Side-chain swaps in a minibinder against an Anaerofustis iron dependent repressor

The binder covered a mostly helical surface on the C-terminal half of its target, where leucines, isoleucines and phenylalanines lay beside charged residues. That target was the iron dependent repressor DNA binding domain protein from Anaerofustis, possibly just one domain of it.

Target sequence: MKNSACSYLQSIYNLKIKSDKVHAIDIAKYMNYSKASVSRAVKNLKKDDYIKVDEDGNINLTSKGYEIAKSIEDKYSFFYSILIEMGIDTNIADSDASSFAYNISCTTFNKLKRNFLKAIIISLLFFYK

Starting binder, with 63 residues and three helices: DEFFRFLRRFFGADGRGSPEDAPRRALRFVARALPRFRDMDDDDRREVRRLYRRLRRAARRRA

Predicted starting complex, target first:
Amino acid sequence: MKNSACSYLQSIYNLKIKSDKVHAIDIAKYMNYSKASVSRAVKNLKKDDYIKVDEDGNINLTSKGYEIAKSIEDKYSFFYSILIEMGIDTNIADSDASSFAYNISCTTFNKLKRNFLKAIIISLLFFYK
Amino acid sequence: DEFFRFLRRFFGADGRGSPEDAPRRALRFVARALPRFRDMDDDDRREVRRLYRRLRRAARRRA
């Protein structure tokens, strides 16, 4: 899956959390993209069965699209938090967390997250002993 | 101490707080990250949650 498709699915996921009705114009405003670019992306996401568009133009994630978008957002949130704690500038942290989330496998992410959190917890246990 | 040095390095870099705040920042980071374990398998979740419960007990004793 291309990074552009990942960013669209992530954006739709976050918009649907805030509202039950999401149209192509909402995506264009949210991402600051042209209507033409969003129209092409929606067409491709629909073709690949990541979204469905009802008769009113309301965009909904399919089960396939939802699971992918949710996984991307979980990865993004974790990496963004790490980068912010390291003192990385917010714009750089946003860009790098997105790149990590779009390109890292679930297998690698799960092992990384588990081991990182275990290391922090164990360190805190020694601190509080 | 290697463990305190690790916490200080990671959580104290640009927080602009005292390096002594690193354990509090680390605890907050863990607390925020735990609800997002849905992508882990069940065994990994159980192990990390067991460790976290021990940590919470230890932190309360030092409060």

All structures and binding effects here were computed, and none was tested by experiment. Each round altered the best design so far, called the reference, and swaps were carried forward only where stated.

1. Phe11His and Arg25Tyr replaced a helix 1 ring that lay against target Glu85 and Ile120, and a helix 2 arginine that formed a salt bridge with the same glutamate. Prediction placed the pair far below the reference. The variant had no reliable bound arrangement. Lost nonpolar packing or lost charge pairing could have been responsible.

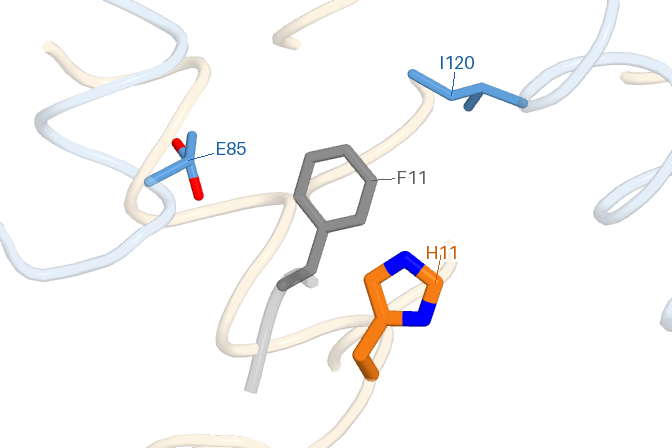
Phe11His, overlaid on the earlier design's pose, with the old side chain gray, the new one orange, and target Glu85 and Ile120 blue. Dashes in these pictures mark polar contacts in a single prediction; the text goes by what most predictions agree on, which may be fewer bonds.

2. Phe3Tyr changed a helix 1 residue touching target Ser123 and Phe126, and Arg54Glu a helix 3 residue touching target Leu125. Modelled in complex, the variant seemed about as good a binder as the reference. Both new residues kept those contacts, suggesting that neither the added hydroxyl nor the reversed charge mattered much.

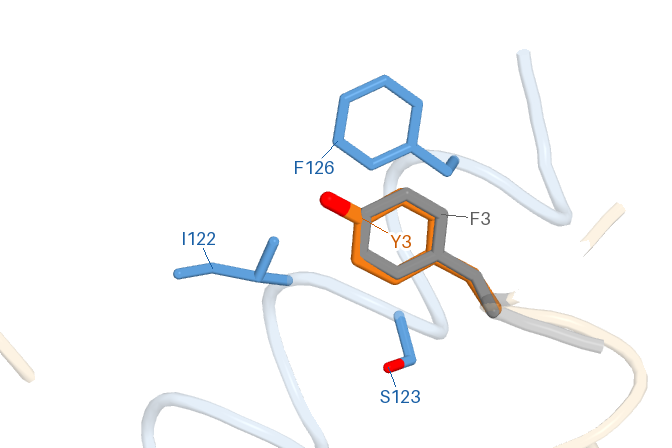
Phe3Tyr beside target Ile122, Ser123 and Phe126.

3. Phe10Leu replaced a helix 1 ring nestled against target Ile82, Met86 and Phe116, while Tyr52Arg altered a helix 3 residue that grazed target Ile121. The predicted effect on binding was unfavorable. Leu10 retained only target Phe116, and Arg52 remained marginal. Reduced packing or the new charge may have contributed, but the two were not separated.

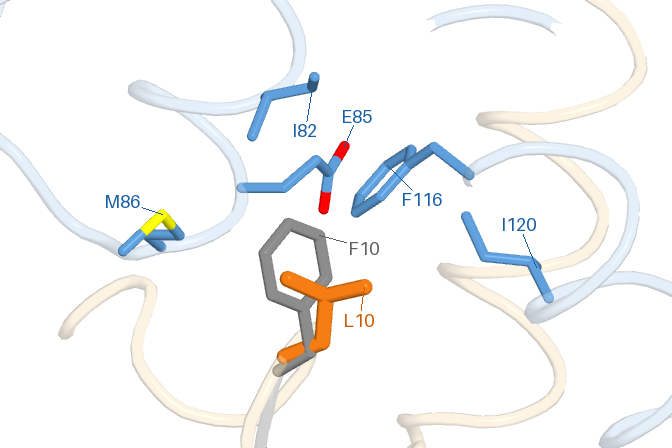
Phe10Leu with target Ile82, Met86 and Phe116.

4. Phe10Tyr added a hydroxyl to that same ring, and Arg25Thr removed the binder's salt bridge to target Glu85. The bottom line was much poorer predicted binding. No trustworthy complex emerged. A hydroxyl is costly to bury among nonpolar groups, and threonine cannot replace arginine's reach or charge, so either swap was a plausible cause.

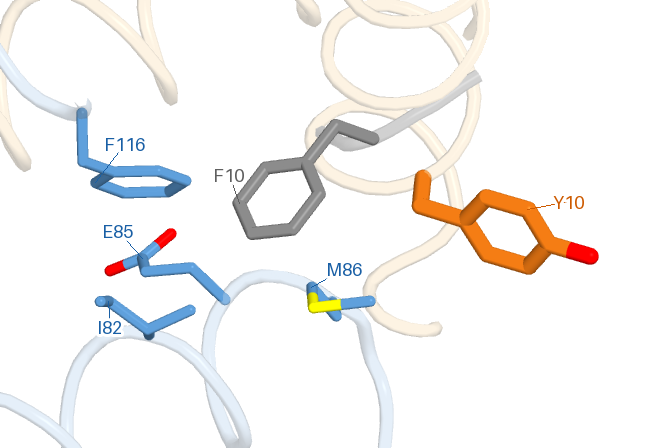
Phe10Tyr near target Ile82, Glu85, Met86 and Phe116.

5. Leu7His changed a helix 1 contact with target Ser123 and Leu124, and Pro23Ile a helix 2 contact with target Phe127. Computed affinity fell relative to the reference. His7 hydrogen-bonded to target Ser123 and touched Ile120 and Leu124, while Ile23 reached target Leu124, Phe127 and Tyr128. Binder Leu27, however, lost target Leu124. The new hydrogen bond perhaps failed to repay the cost of placing a polar ring in oily surroundings.

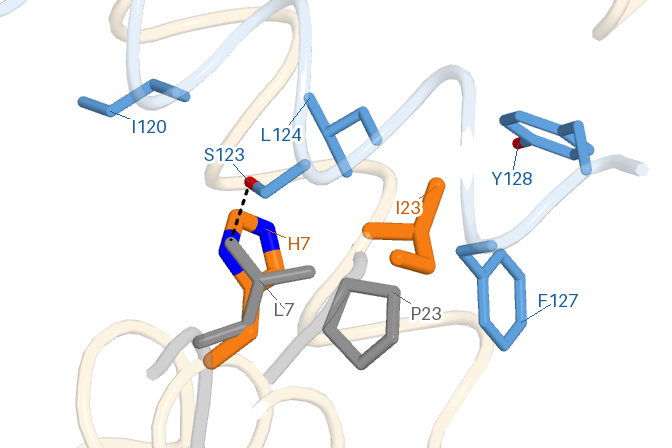
Leu7His and Pro23Ile with target Ile120, Ser123, Leu124, Phe127 and Tyr128.

6. Asp14Leu and Arg36Glu altered two loop residues, the first touching target Gly87 and the second making a backbone hydrogen bond to target Lys113. The calculation put this variant below the reference. Leu14 shifted to target Met86. Glu36 kept the backbone bond but brought negative charge near target Asp74, making repulsion a likely contributor.

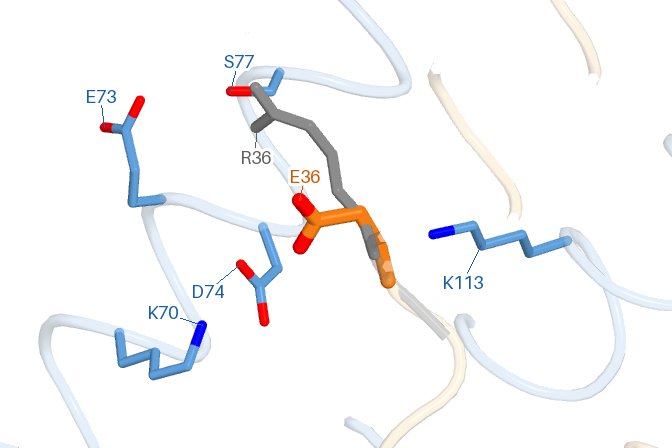
Arg36Glu among target Lys70, Asp74, Ser77 and Lys113.

7. Phe11Trp enlarged the ring beside target Glu85 and Ile120. Phe29Tyr altered a helix 2 ring surrounded by target Phe78, Ser81, Ile82, Phe116, Leu117 and Ile120. In the model, the variant appeared to be a far weaker binder. Its placement was too uncertain to read contacts from, though these sites may have had little room for extra bulk or polarity.

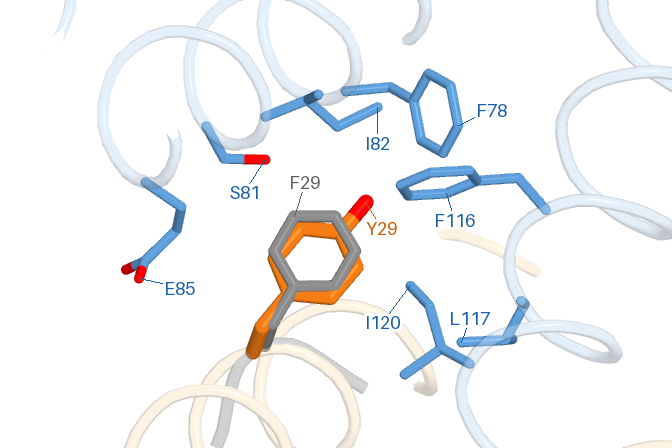
Phe29Tyr with target Phe78, Ile82, Phe116, Leu117 and Ile120.

8. Ala26Thr changed a small helix 2 residue resting on target Leu124, and Glu47Arg reversed a helix 3 charge paired with target Lys118. The computed verdict was strongly unfavorable. No dependable binding mode was found. Crowding by the branched threonine and repulsion between arginine and lysine were both possible explanations.

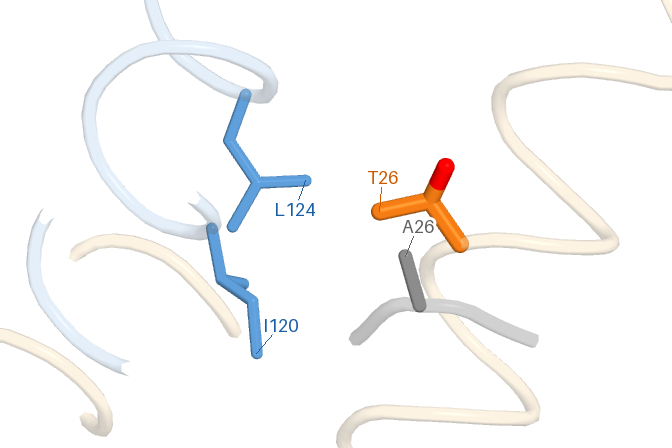
Ala26Thr beside target Ile120 and Leu124.

9. Asp14His, alone, replaced the loop residue touching target Gly87. On balance, predicted binding was about unchanged. His14 touched both Met86 and Gly87 of the target, so the extra contact apparently brought little benefit.

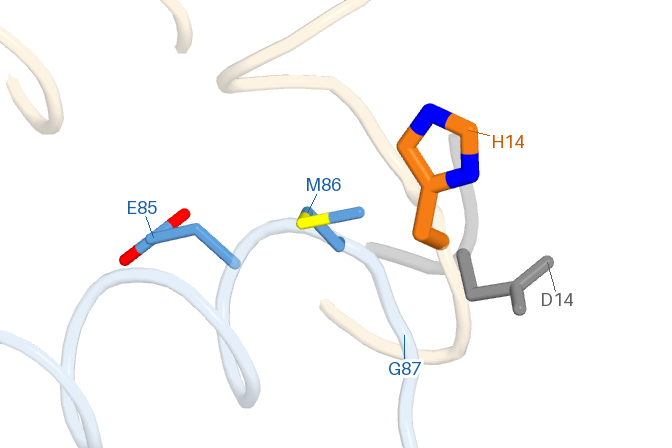
Asp14His near target Glu85, Met86 and Gly87.

10. Phe3Leu replaced the ring on target Ser123 and Phe126, and Arg62Pro changed a residue at the end of helix 3 that leaned on target Tyr128. Expected affinity stayed close to that of the reference. Leu3 kept both partners, while Pro62 made no lasting contact. Neither the ring nor the terminal arginine seemed essential.

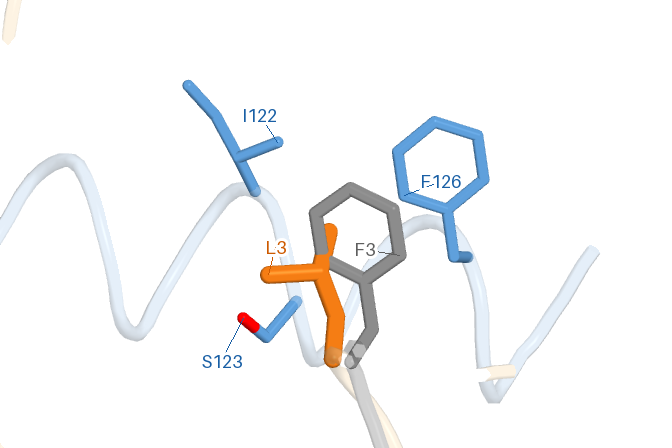
Phe3Leu beside target Ile122, Ser123 and Phe126.

11. Phe10Ile, alone, replaced the ring contacting target Ile82, Met86 and Phe116. Prediction placed it above the reference, and it became the new reference. Of those target residues Ile10 kept only Phe116, while binder Phe6 gained target Ala119. Leucine had kept the same partner in round 3, so smaller size and direct contacts did not explain the difference. Isoleucine's branching near the backbone may have seated helix 1 better, or Tyr52Arg may have masked a benefit from leucine.

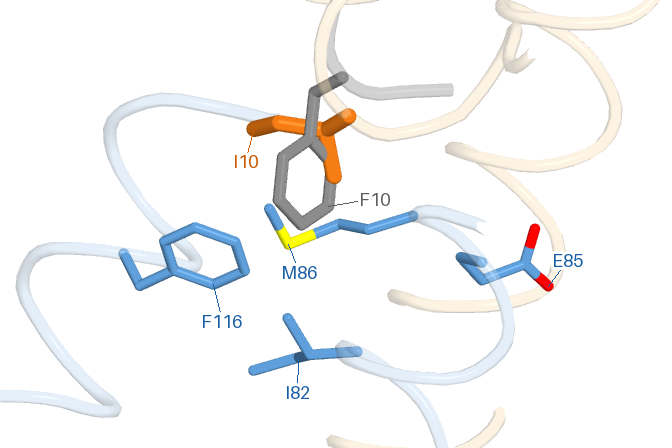
Phe10Ile with target Ile82, Glu85, Met86 and Phe116.

12. Phe3His changed the ring on target Ser123 and Phe126. Ala33Glu lengthened a helix 2 residue that touched target Leu117 and made a backbone hydrogen bond to target Lys113. The modelled variant seemed a stronger binder, and both swaps joined Ile10 in the reference. The old contacts persisted, His3 added a hydrogen bond to target Ser123, and Glu33 added contact with target Phe78 and a salt bridge to Lys113. Binder Arg32 also bonded to target Ser81. Well-matched polar partners probably helped, although neither swap could be credited alone.

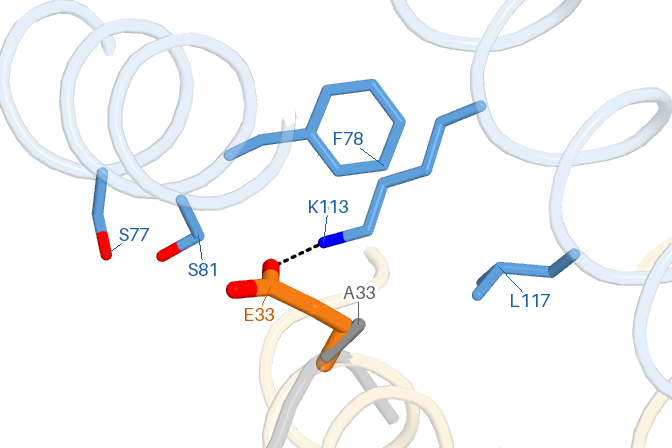
Ala33Glu among target Phe78, Ser81, Lys113 and Leu117.

13. Arg25Asp reversed the charge paired with target Glu85. Arg38Lys changed a loop arginine that lay against the like-charged target Lys70 and formed a salt bridge with target Asp74. The predicted effect was unfavorable. Asp25 now faced a negative charge, and Lys38 only brushed target Lys70. Losing both bridges presumably outweighed a new one between binder Arg32 and target Glu85.

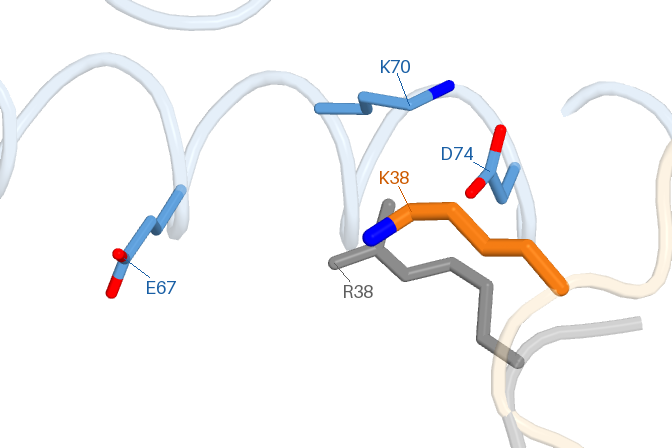
Arg38Lys near target Glu67, Lys70 and Asp74.

14. Phe37Leu trimmed a loop residue touching target Asn110, Lys113 and Arg114, and Arg54Glu again changed the residue on target Leu125. The upshot was improved predicted binding, and both swaps entered the reference. Leu37 touched only target Lys113, and Glu54 kept its contact. Binder Ala13 gained a backbone hydrogen bond with target Glu85, while binder Glu47 lost its bridge to target Lys118. The neutral result of round 2 hinted that Leu37 mattered more, perhaps by letting the binder resettle, but it was never tried alone.

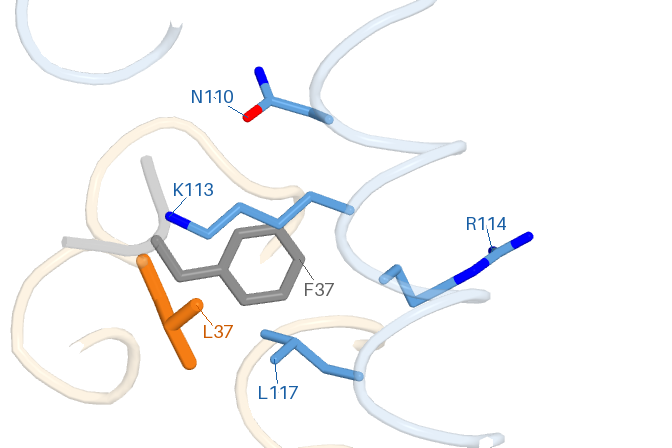
Phe37Leu with target Asn110, Lys113, Arg114 and Leu117.

15. Val48Tyr and Tyr52Leu both lay in helix 3, where the valine met target Arg114 and Leu117 and the tyrosine skimmed target Ile121. Computed affinity was diminished against the reference. Tyr48 touched target Arg114 and Lys118, and Leu52 had no stable partner. Binder Ala13 and Arg36 lost their backbone hydrogen bonds to the target, suggesting that the bulkier Tyr48 may have shifted the binder.

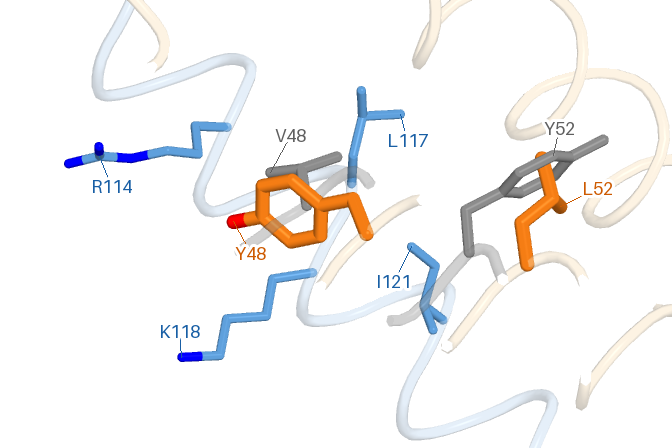
Val48Tyr and Tyr52Leu beside target Arg114, Leu117, Lys118 and Ile121.

16. Asp14His changed a residue now only just reaching target Met86 and Gly87, and Leu55Gly removed a helix 3 side chain set among target Ile121, Leu124, Leu125 and Tyr128. Prediction ranked the pair below the reference. His14 settled against both its neighbours, but Gly55 scarcely reached target Leu125. Since Asp14His alone had been neutral earlier, glycine was the likelier cause, removing hydrophobic packing and perhaps loosening the helix.

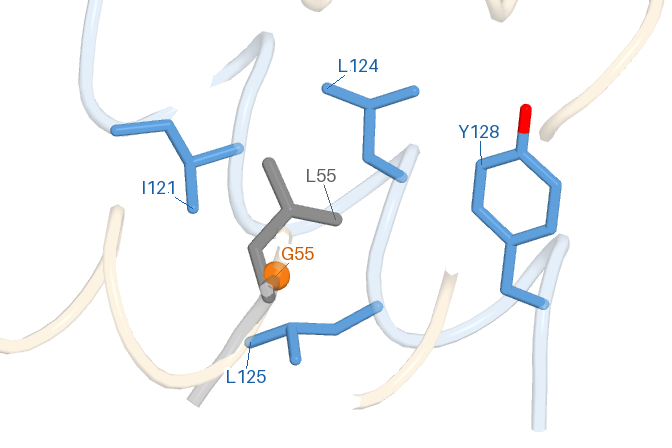
Leu55Gly with target Ile121, Leu124, Leu125 and Tyr128.

The best design overall came from round 14. It carried Phe3His, Phe10Ile, Ala33Glu, Phe37Leu and Arg54Glu, had a confidently modelled interface, and was predicted to bind far better than the start.

Final sequence: DEHFRFLRRIFGADGRGSPEDAPRRALRFVARELPRLRDMDDDDRREVRRLYRELRRAARRRA

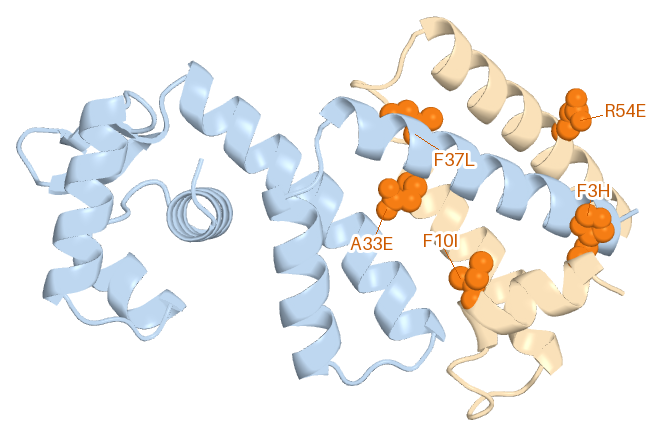
The final complex, with the target pale blue, the binder pale orange, and side chains that differ from the start as orange spheres.

The predictions favored a hydrophobic core of binder Leu7, Phe11, Ala26, Phe29 and Leu55, covering target Phe78, Ile82 and the nonpolar face from Leu117 to Tyr128. Isoleucine at binder position 10 was the only gain isolated by a single swap. Around the core, they favored binder side chains with matching polar partners: His3 for target Ser123, Glu33 for target Lys113, and Arg25 for target Glu85. Every variant lacking Arg25 fared worse, though always alongside a second swap. Modest aliphatic side chains suited binder positions 37 and 48, while positions 3, 14, 54 and 62 tolerated some variety.

On evidence mostly from paired swaps, the predictions argued against adding polarity or bulk to the core, enlarging binder Val48, stripping away binder Leu55, or placing negative charge beside target Asp74 or Glu85.